Scientist: The target is ribonuclease VapC from the Terrabacteria group, possibly just one domain of it. Its site is a largely hydrophobic surface around a pair of helices, a strand and nearby loops.

The target sequence is MPRIPIVTSGTVADVLVDTDIFIDHLRGAAALAPGKHRLHYSVVTRAELFAGSSATDAVSRLLSPFREVLVTRDVAERAGRIRRECGVRLPDALIAATALEHGLTVATRNRGDFEKVRGVRIRALR

The starting minibinder, 92 residues long, is SRRRRNEERGLRMFASWFVLLALNAGDPEAFEKAKKELNAALKAFKKRKLSLDETFARIREIMRKYFGDRYAKALEAAEELARESIRKAEQQ

Structure prediction before any mutation:
Amino acid sequence: MPRIPIVTSGTVADVLVDTDIFIDHLRGAAALAPGKHRLHYSVVTRAELFAGSSATDAVSRLLSPFREVLVTRDVAERAGRIRRECGVRLPDALIAATALEHGLTVATRNRGDFEKVRGVRIRALR
Amino acid sequence: SRRRRNEERGLRMFASWFVLLALNAGDPEAFEKAKKELNAALKAFKKRKLSLDETFARIREIMRKYFGDRYAKALEAAEELARESIRKAEQQ
């Protein structure tokens, strides 16, 4: 009988949901471990959803229960360094920088893009 | 058929948003029960036991059953977006 519970870093985690999970991947979303996750999204994800739909008021209502994370100067500067050093596309660099600045784990189907970024914790889905 | 594939794609979008909202509630037991019922509703649609409208209504009932009205506005918005996607695909 254990006297001290084993707690892993993945049992309670703040998660930054990448855009492709947000839009169209039921299996990916369902693979997130049920738990006390606080789901976050970047304003980059808001931008992509606004680009993909003219029903922008509905996009705003859909996003309202989740925690929005802004692209600050620190995030933007880190993203620029990531793009230069790792060669990832700017939207992915912004997501990675957001995760690093805020201590979030990235939930994504696109593990390969984020594996190039040192220090990013990835919950690869699929 | 093409119409059927468009409807399945729209329901998949809707279901993905349902799952994210349910995860955000932070209740693992409710999430697993809601996910099971969601999958059953989607299967019933695939087997033509539920119409598209009945499937949307069933999934809204599942959300209310496990999470009350907490996510009602967000899920209504998700349905609007899914139906828009279906309509646009039908027009092409």

How do they meet?

Colleague: All structures and outcomes here are computer predictions, not measurements. Binder helix 1 lies against target Phe22, Leu26 and Phe66, while helix 4 covers target Ala58, Arg61, Leu62 and Pro65.

Scientist: Each step changes the binder and is compared with the current lead, initially this design. Do p.Leu23Val, p.Leu38Ile and p.Ala77Ser raise, lower or preserve binding?

Colleague: They lower predicted binding sharply. Val23 touches more of the target and Ile38 makes no steady contact, but Ser77 loses target Arg61, as does binder Glu80's salt bridge. No single change can be blamed.

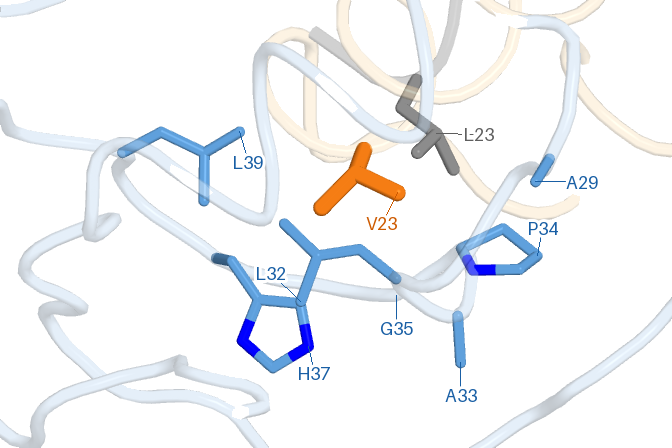
The change p.Leu23Val near target Leu32, His37 and Leu39, with the old side chain gray, the new orange and target residues blue. Each close-up shows one of several predicted models, with close polar atoms joined by dashes; the text goes by what most predictions agree on, which may be fewer bonds.

Scientist: Do p.Asn24Gln and p.Ala78Lys make a better binder?

Colleague: No, a far worse one in the model, with no reliable pose. Asn24 hydrogen-bonds to the target backbone at Leu39 and Pro65, and longer glutamine may overshoot. Lysine also adds bulk and charge near target Leu62.

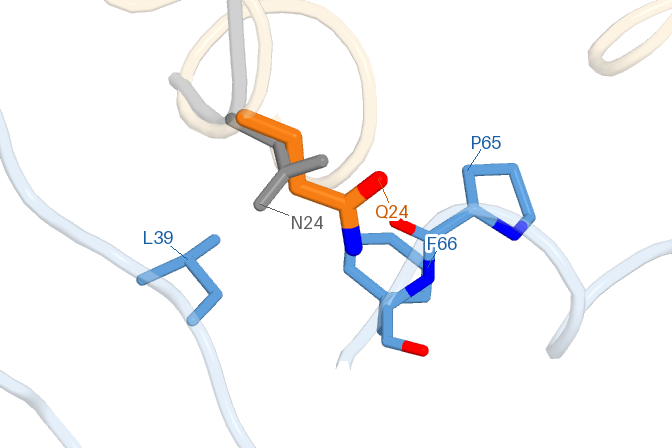
The change p.Asn24Gln overlaid on the earlier pose, near target Leu39, Pro65 and Phe66.

Scientist: Does p.Leu23Glu outperform the current lead?

Colleague: No, it is predicted to underperform badly. Position 23 trades target Leu32 for Pro34, the binder shifts, and its Ser16 loses backbone hydrogen bonds to target His25 and Leu26. A charge probably suits this nonpolar spot poorly.

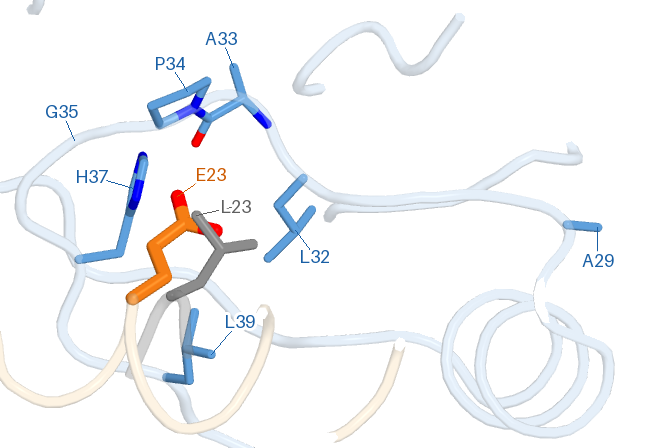
The change p.Leu23Glu near target Leu32 and Pro34.

Scientist: Would p.Met13Ile be worth keeping?

Colleague: No, predicted binding falls steeply, and no placement is convincing. Met13 only grazes target Ile23 and Asp24, so its contacts don't explain this.

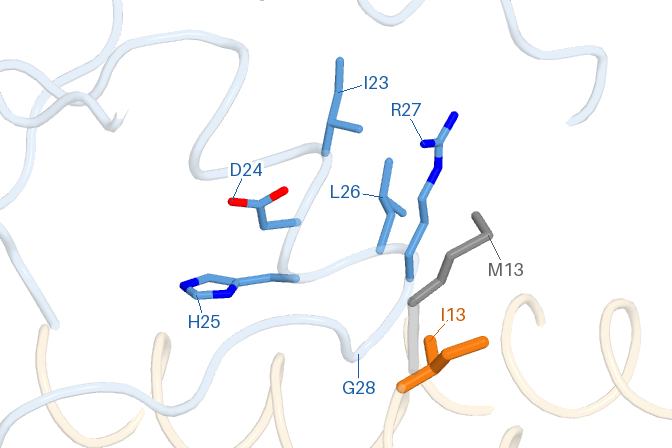
The change p.Met13Ile near target Ile23 and Asp24.

Scientist: What are p.Ser16Asp, p.Leu20Val and p.Tyr71Asp likely to do?

Colleague: Likely diminish binding greatly. Asp16 gains a salt bridge to target Arg27 but gives up serine's backbone hydrogen bonds. Val20 trades target Ile21 and Ala29 for Leu26, and Asp71 hardly reaches Pro65. The losses apparently outweigh the gains.

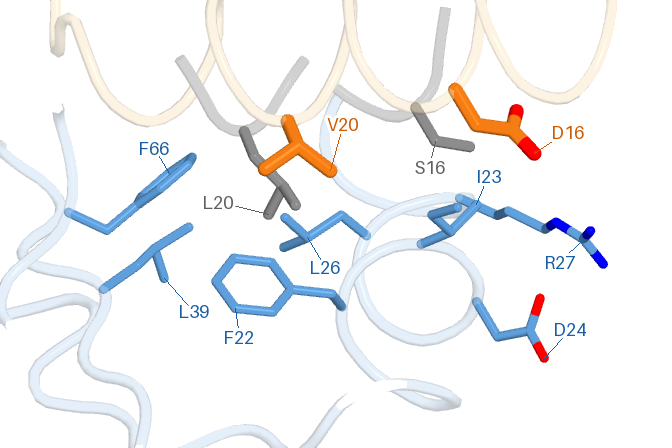
The changes p.Leu20Val and p.Ser16Asp near target Phe22, Arg27 and Phe66.

Scientist: Do p.Tyr71Phe, p.Glu84Gln and p.Lys88Glu raise, lower or preserve binding?

Colleague: They lower it greatly in the prediction. Phe71 still rests on target Pro65, but Gln84 drops the hydrogen bonds to target Ser53 and Ser54, and Glu88 has no steady partner. Helix 1 also loses contacts, leaving the cause unclear.

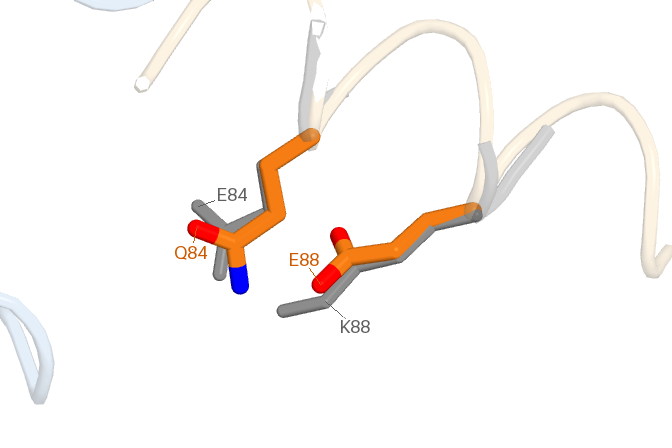
The changes p.Glu84Gln and p.Lys88Glu, with the old binder overlaid on the new pose and no target residue close enough to draw.

Scientist: Does p.Glu84Met make a better binder?

Colleague: No, it is predicted to be about the same, so the lead stays. Methionine exchanges those serine hydrogen bonds for packing against target Ala55, suggesting they are replaceable.

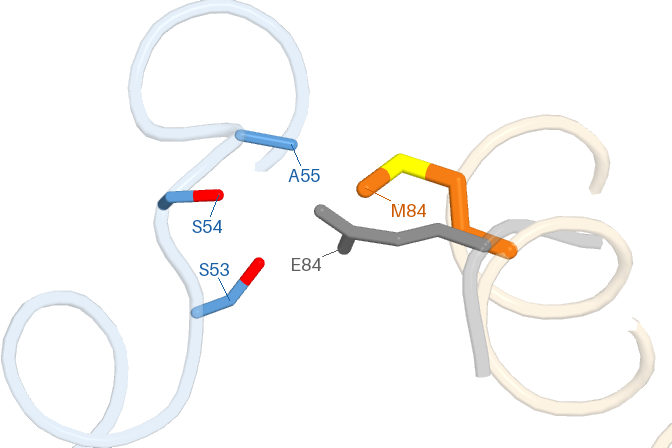
The change p.Glu84Met near target Ser53, Ser54 and Ala55.

Scientist: Does the variant with p.Glu32Pro, p.Lys35Met and p.Ala77Val outperform the lead?

Colleague: No, it falls far short in the model, without a dependable pose. Glu32 and Lys35 only skim the target, but proline could disrupt helix 2. Valine could also crowd target Ala58, Arg61 and Leu62, where alanine fits.

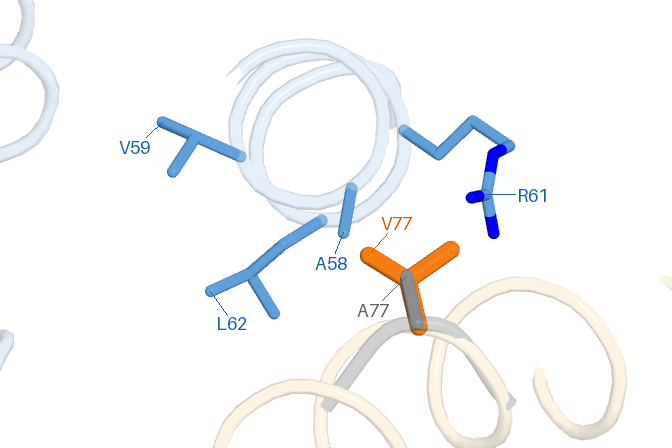
The change p.Ala77Val overlaid on the earlier pose, near target Ala58, Arg61 and Leu62.

Scientist: Would p.Ala15Leu, p.Asn24Asp and p.Glu80Arg be worth keeping?

Colleague: No, expected binding drops heavily and the pose becomes uncertain. Leucine adds bulk at target Leu26, aspartate cannot donate asparagine's side-chain hydrogen bonds, and Arg80 would face target Arg61 with a like charge. Any could contribute.

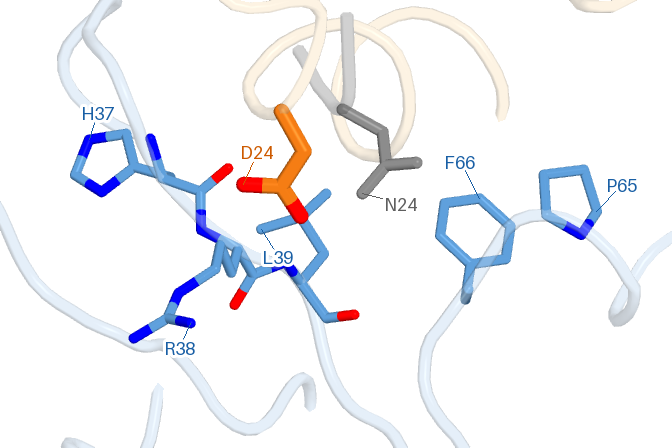
The change p.Asn24Asp overlaid on the earlier pose, near target Leu39, Pro65 and Phe66.

Scientist: What is p.Ala77Gly likely to do?

Colleague: Likely enhance binding, and it becomes the current lead. Glycine only brushes target Ala58, Arg61 and Leu62, while binder Glu80 gains contact with target Ala55. Removing the methyl group may let helix 4 settle more comfortably.

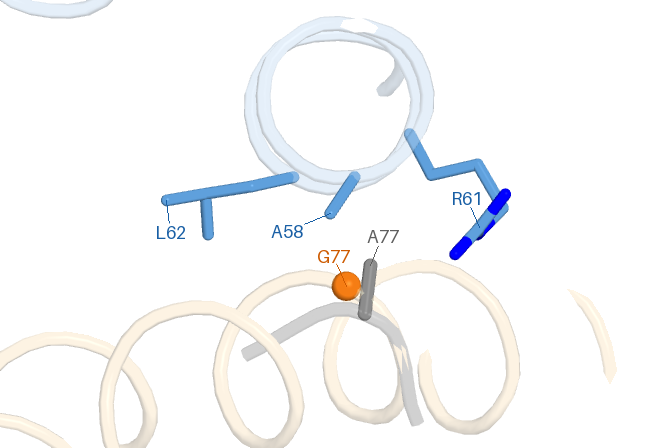
The change p.Ala77Gly near target Ala58, Arg61 and Leu62.

Scientist: Do p.Leu21Trp and p.Asn24Leu raise, lower or preserve binding?

Colleague: They lower predicted binding. Trp21 keeps target Pro65 and Phe66 and adds packing and a backbone hydrogen bond at Leu62. Leu24 packs in asparagine's place but cannot make its hydrogen bonds, which may be the greater loss.

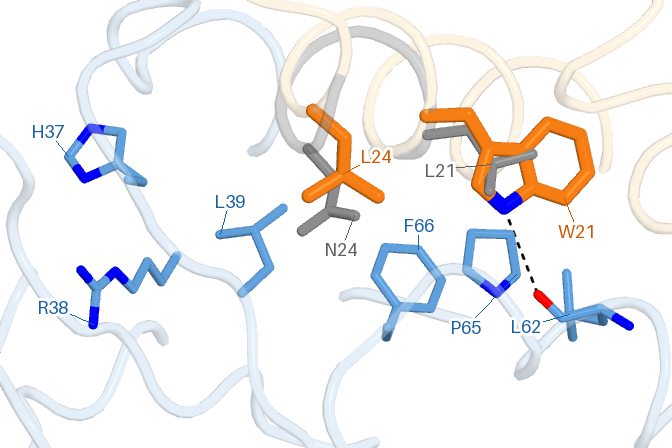
The changes p.Asn24Leu and p.Leu21Trp near target Leu39, Leu62, Pro65 and Phe66.

Scientist: Does p.Leu20Gln make a better binder?

Colleague: No, the model finds it much worse and cannot place it confidently. Leu20 nestles among target Ile21, Phe22 and Phe66, where burying a polar amide is probably costly.

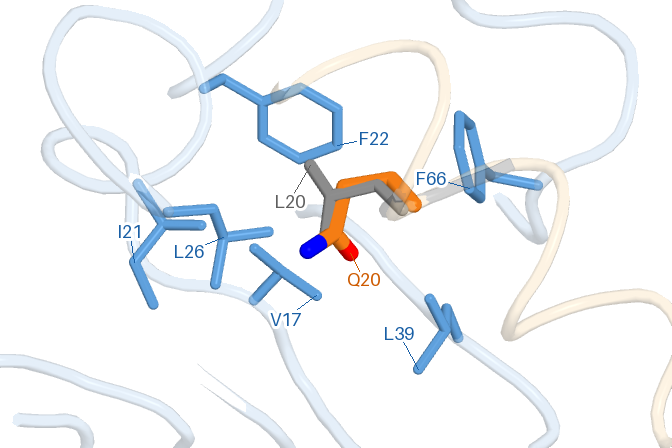
The change p.Leu20Gln overlaid on the earlier pose, near target Ile21, Phe22 and Phe66.

Scientist: Does the variant with p.Asn24Ser and p.Tyr71His outperform the lead?

Colleague: No, it is predicted to do far worse. His71 retains target Pro65, but Ser24 touches only Phe66, apparently too short to bridge the backbone at Leu39 and Pro65.

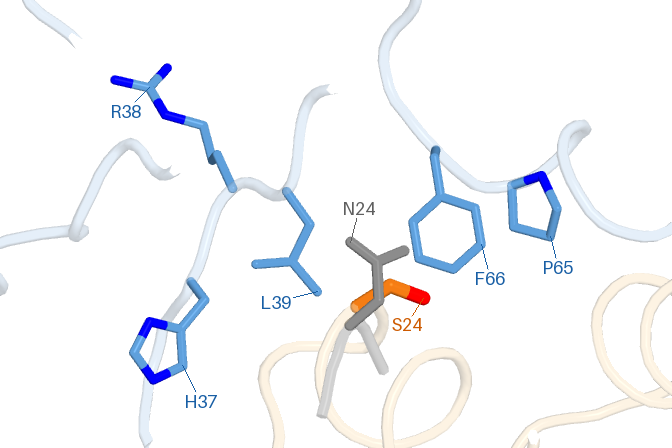
The change p.Asn24Ser near target Leu39, Pro65 and Phe66.

Scientist: Would p.Leu20Met and p.Gln91Arg be worth keeping?

Colleague: Not especially; predicted binding barely moves, so neither stays. Met20 keeps target Phe66 and swaps Ile21 and Phe22 for Val17 and Ala29, so a flexible hydrophobic chain seems acceptable. Position 91 has no steady contact either way.

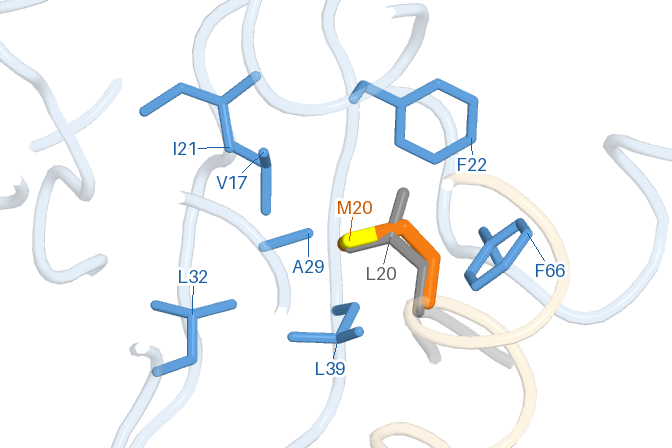
The change p.Leu20Met near target Val17, Ala29 and Phe66.

Scientist: What is p.Leu81Trp likely to do?

Colleague: Likely diminish binding substantially. Leucine touches target Ala58 and Val59. Tryptophan loses Ala58 but adds Leu49, Leu62 and a hydrogen bond to Ser53. Binder Glu80 and Glu84 both lose packing, so the large ring may displace its neighbours.

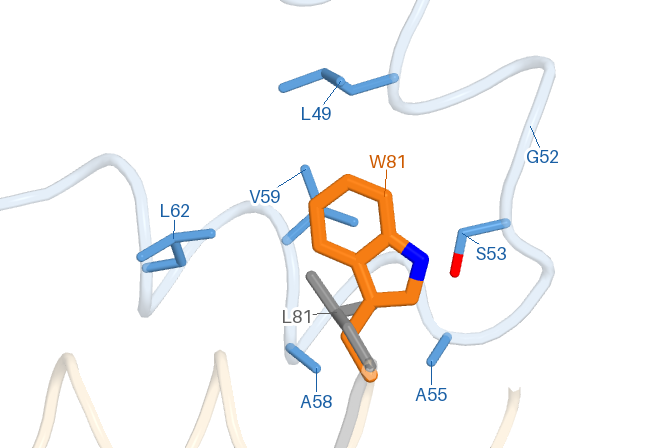
The change p.Leu81Trp near target Leu49, Ser53, Val59 and Leu62.

Scientist: Do p.Arg12Glu, p.Leu23Ser and p.Lys73Arg raise, lower or preserve binding?

Colleague: They raise predicted binding, and all three join the lead. In the preceding lead, Arg12 sits near target Arg27, so glutamate plausibly relieves repulsion. Ser23 gives up packing on target Leu32 and His37, and position 73 still only grazes Arg61. The credit can't be divided.

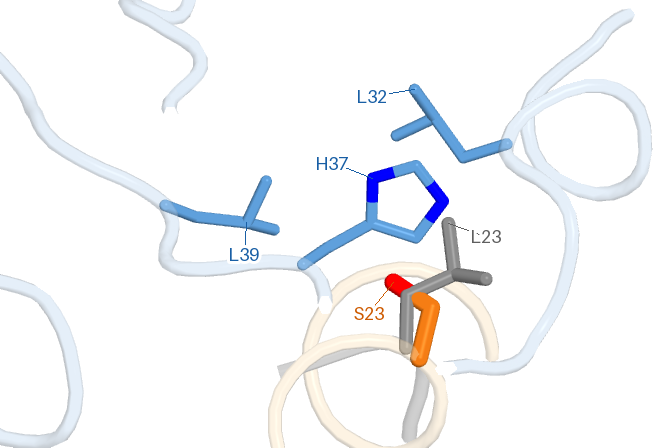
The change p.Leu23Ser near target Leu32, His37 and Leu39.

Scientist: Do p.Leu20Trp and p.Glu84Gln make a better binder?

Colleague: No, a far worse one by prediction, with no trustworthy pose. Tryptophan may overfill leucine's pocket among target Ile21, Phe22, Leu39 and Phe66, though Glu84's hydrogen bond to Ser53 is also at stake.

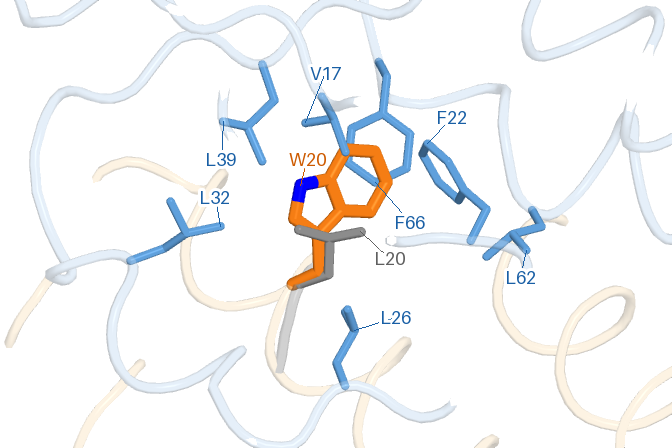
The change p.Leu20Trp overlaid on the earlier pose, near target Phe22, Leu39 and Phe66.

Scientist: Does p.Trp17Phe outperform the lead?

Colleague: No, it underperforms in the model. Phenylalanine packs against target Phe22 and Leu62 but lacks tryptophan's hydrogen bond to the Phe22 backbone, and binder Asn24 loses its bond to Pro65. Binder Glu84 gains others, so the contacts don't settle the cause.

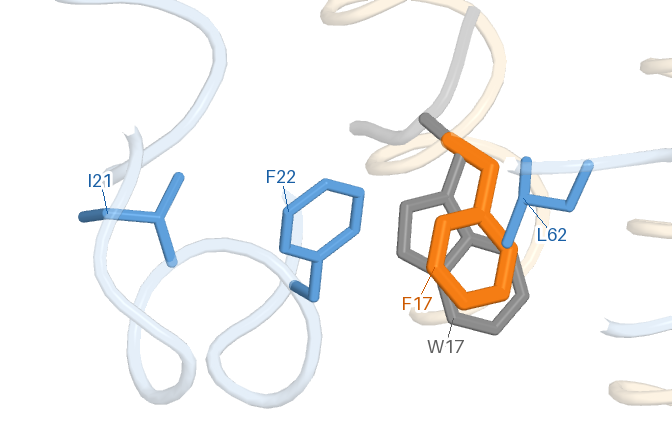
The change p.Trp17Phe near target Phe22 and Leu62.

Scientist: Would p.Trp17Ile and p.Gly26Leu be worth keeping?

Colleague: Yes, predicted binding improves, and both are kept. Ile17 also forgoes the Phe22 hydrogen bond, but packs against target His25, Leu26 and Leu62. In the binder's loop, where glycine merely brushes target Gly35, leucine reaches Val12, Lys36 and His37. Either patch could explain the gain.

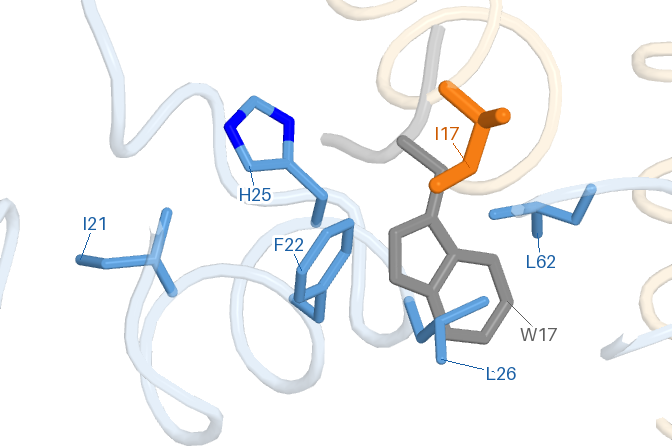
The change p.Trp17Ile near target His25, Leu26 and Leu62.

Scientist: Which design is best overall?

Colleague: That one, combining p.Arg12Glu, p.Trp17Ile, p.Leu23Ser, p.Gly26Leu, p.Lys73Arg and p.Ala77Gly. It is predicted to bind far better than the start, with a confidently modelled interface.

Its sequence is SRRRRNEERGLEMFASIFVLLASNALDPEAFEKAKKELNAALKAFKKRKLSLDETFARIREIMRKYFGDRYARALEGAEELARESIRKAEQQ

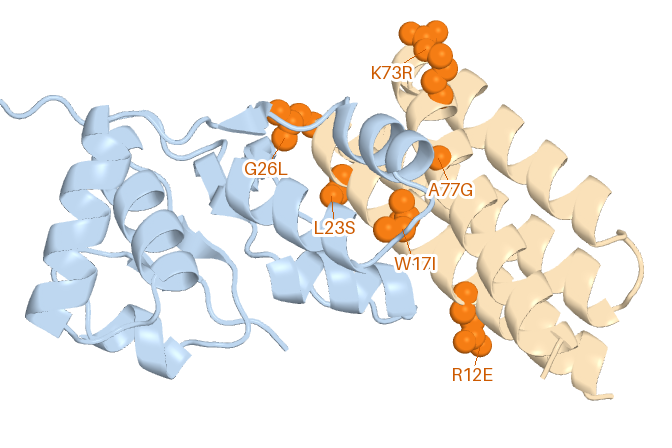
The whole final complex, target pale blue and binder pale orange, with side chains that differ from the start as orange spheres.

Scientist: What does this target want from a binder?

Colleague: The predictions favor a medium-sized hydrophobic residue at binder position 20, against target Phe22 and Phe66, with Ile17, Leu21 and the loop's Leu26 extending the packing. They favor Ser16 and Asn24 for hydrogen bonds to the target backbone, though both are only ever replaced alongside other changes. Helix 4 does best with Tyr71 on target Pro65, Glu80 paired with target Arg61, glycine at 77 and leucine at 81.

They disfavor glutamine at 20, glutamate at 23, isoleucine at 13, phenylalanine at 17 and tryptophan at 81. Less certainly, they argue against very bulky residues at 20 and positive charges facing target Arg27 or Arg61.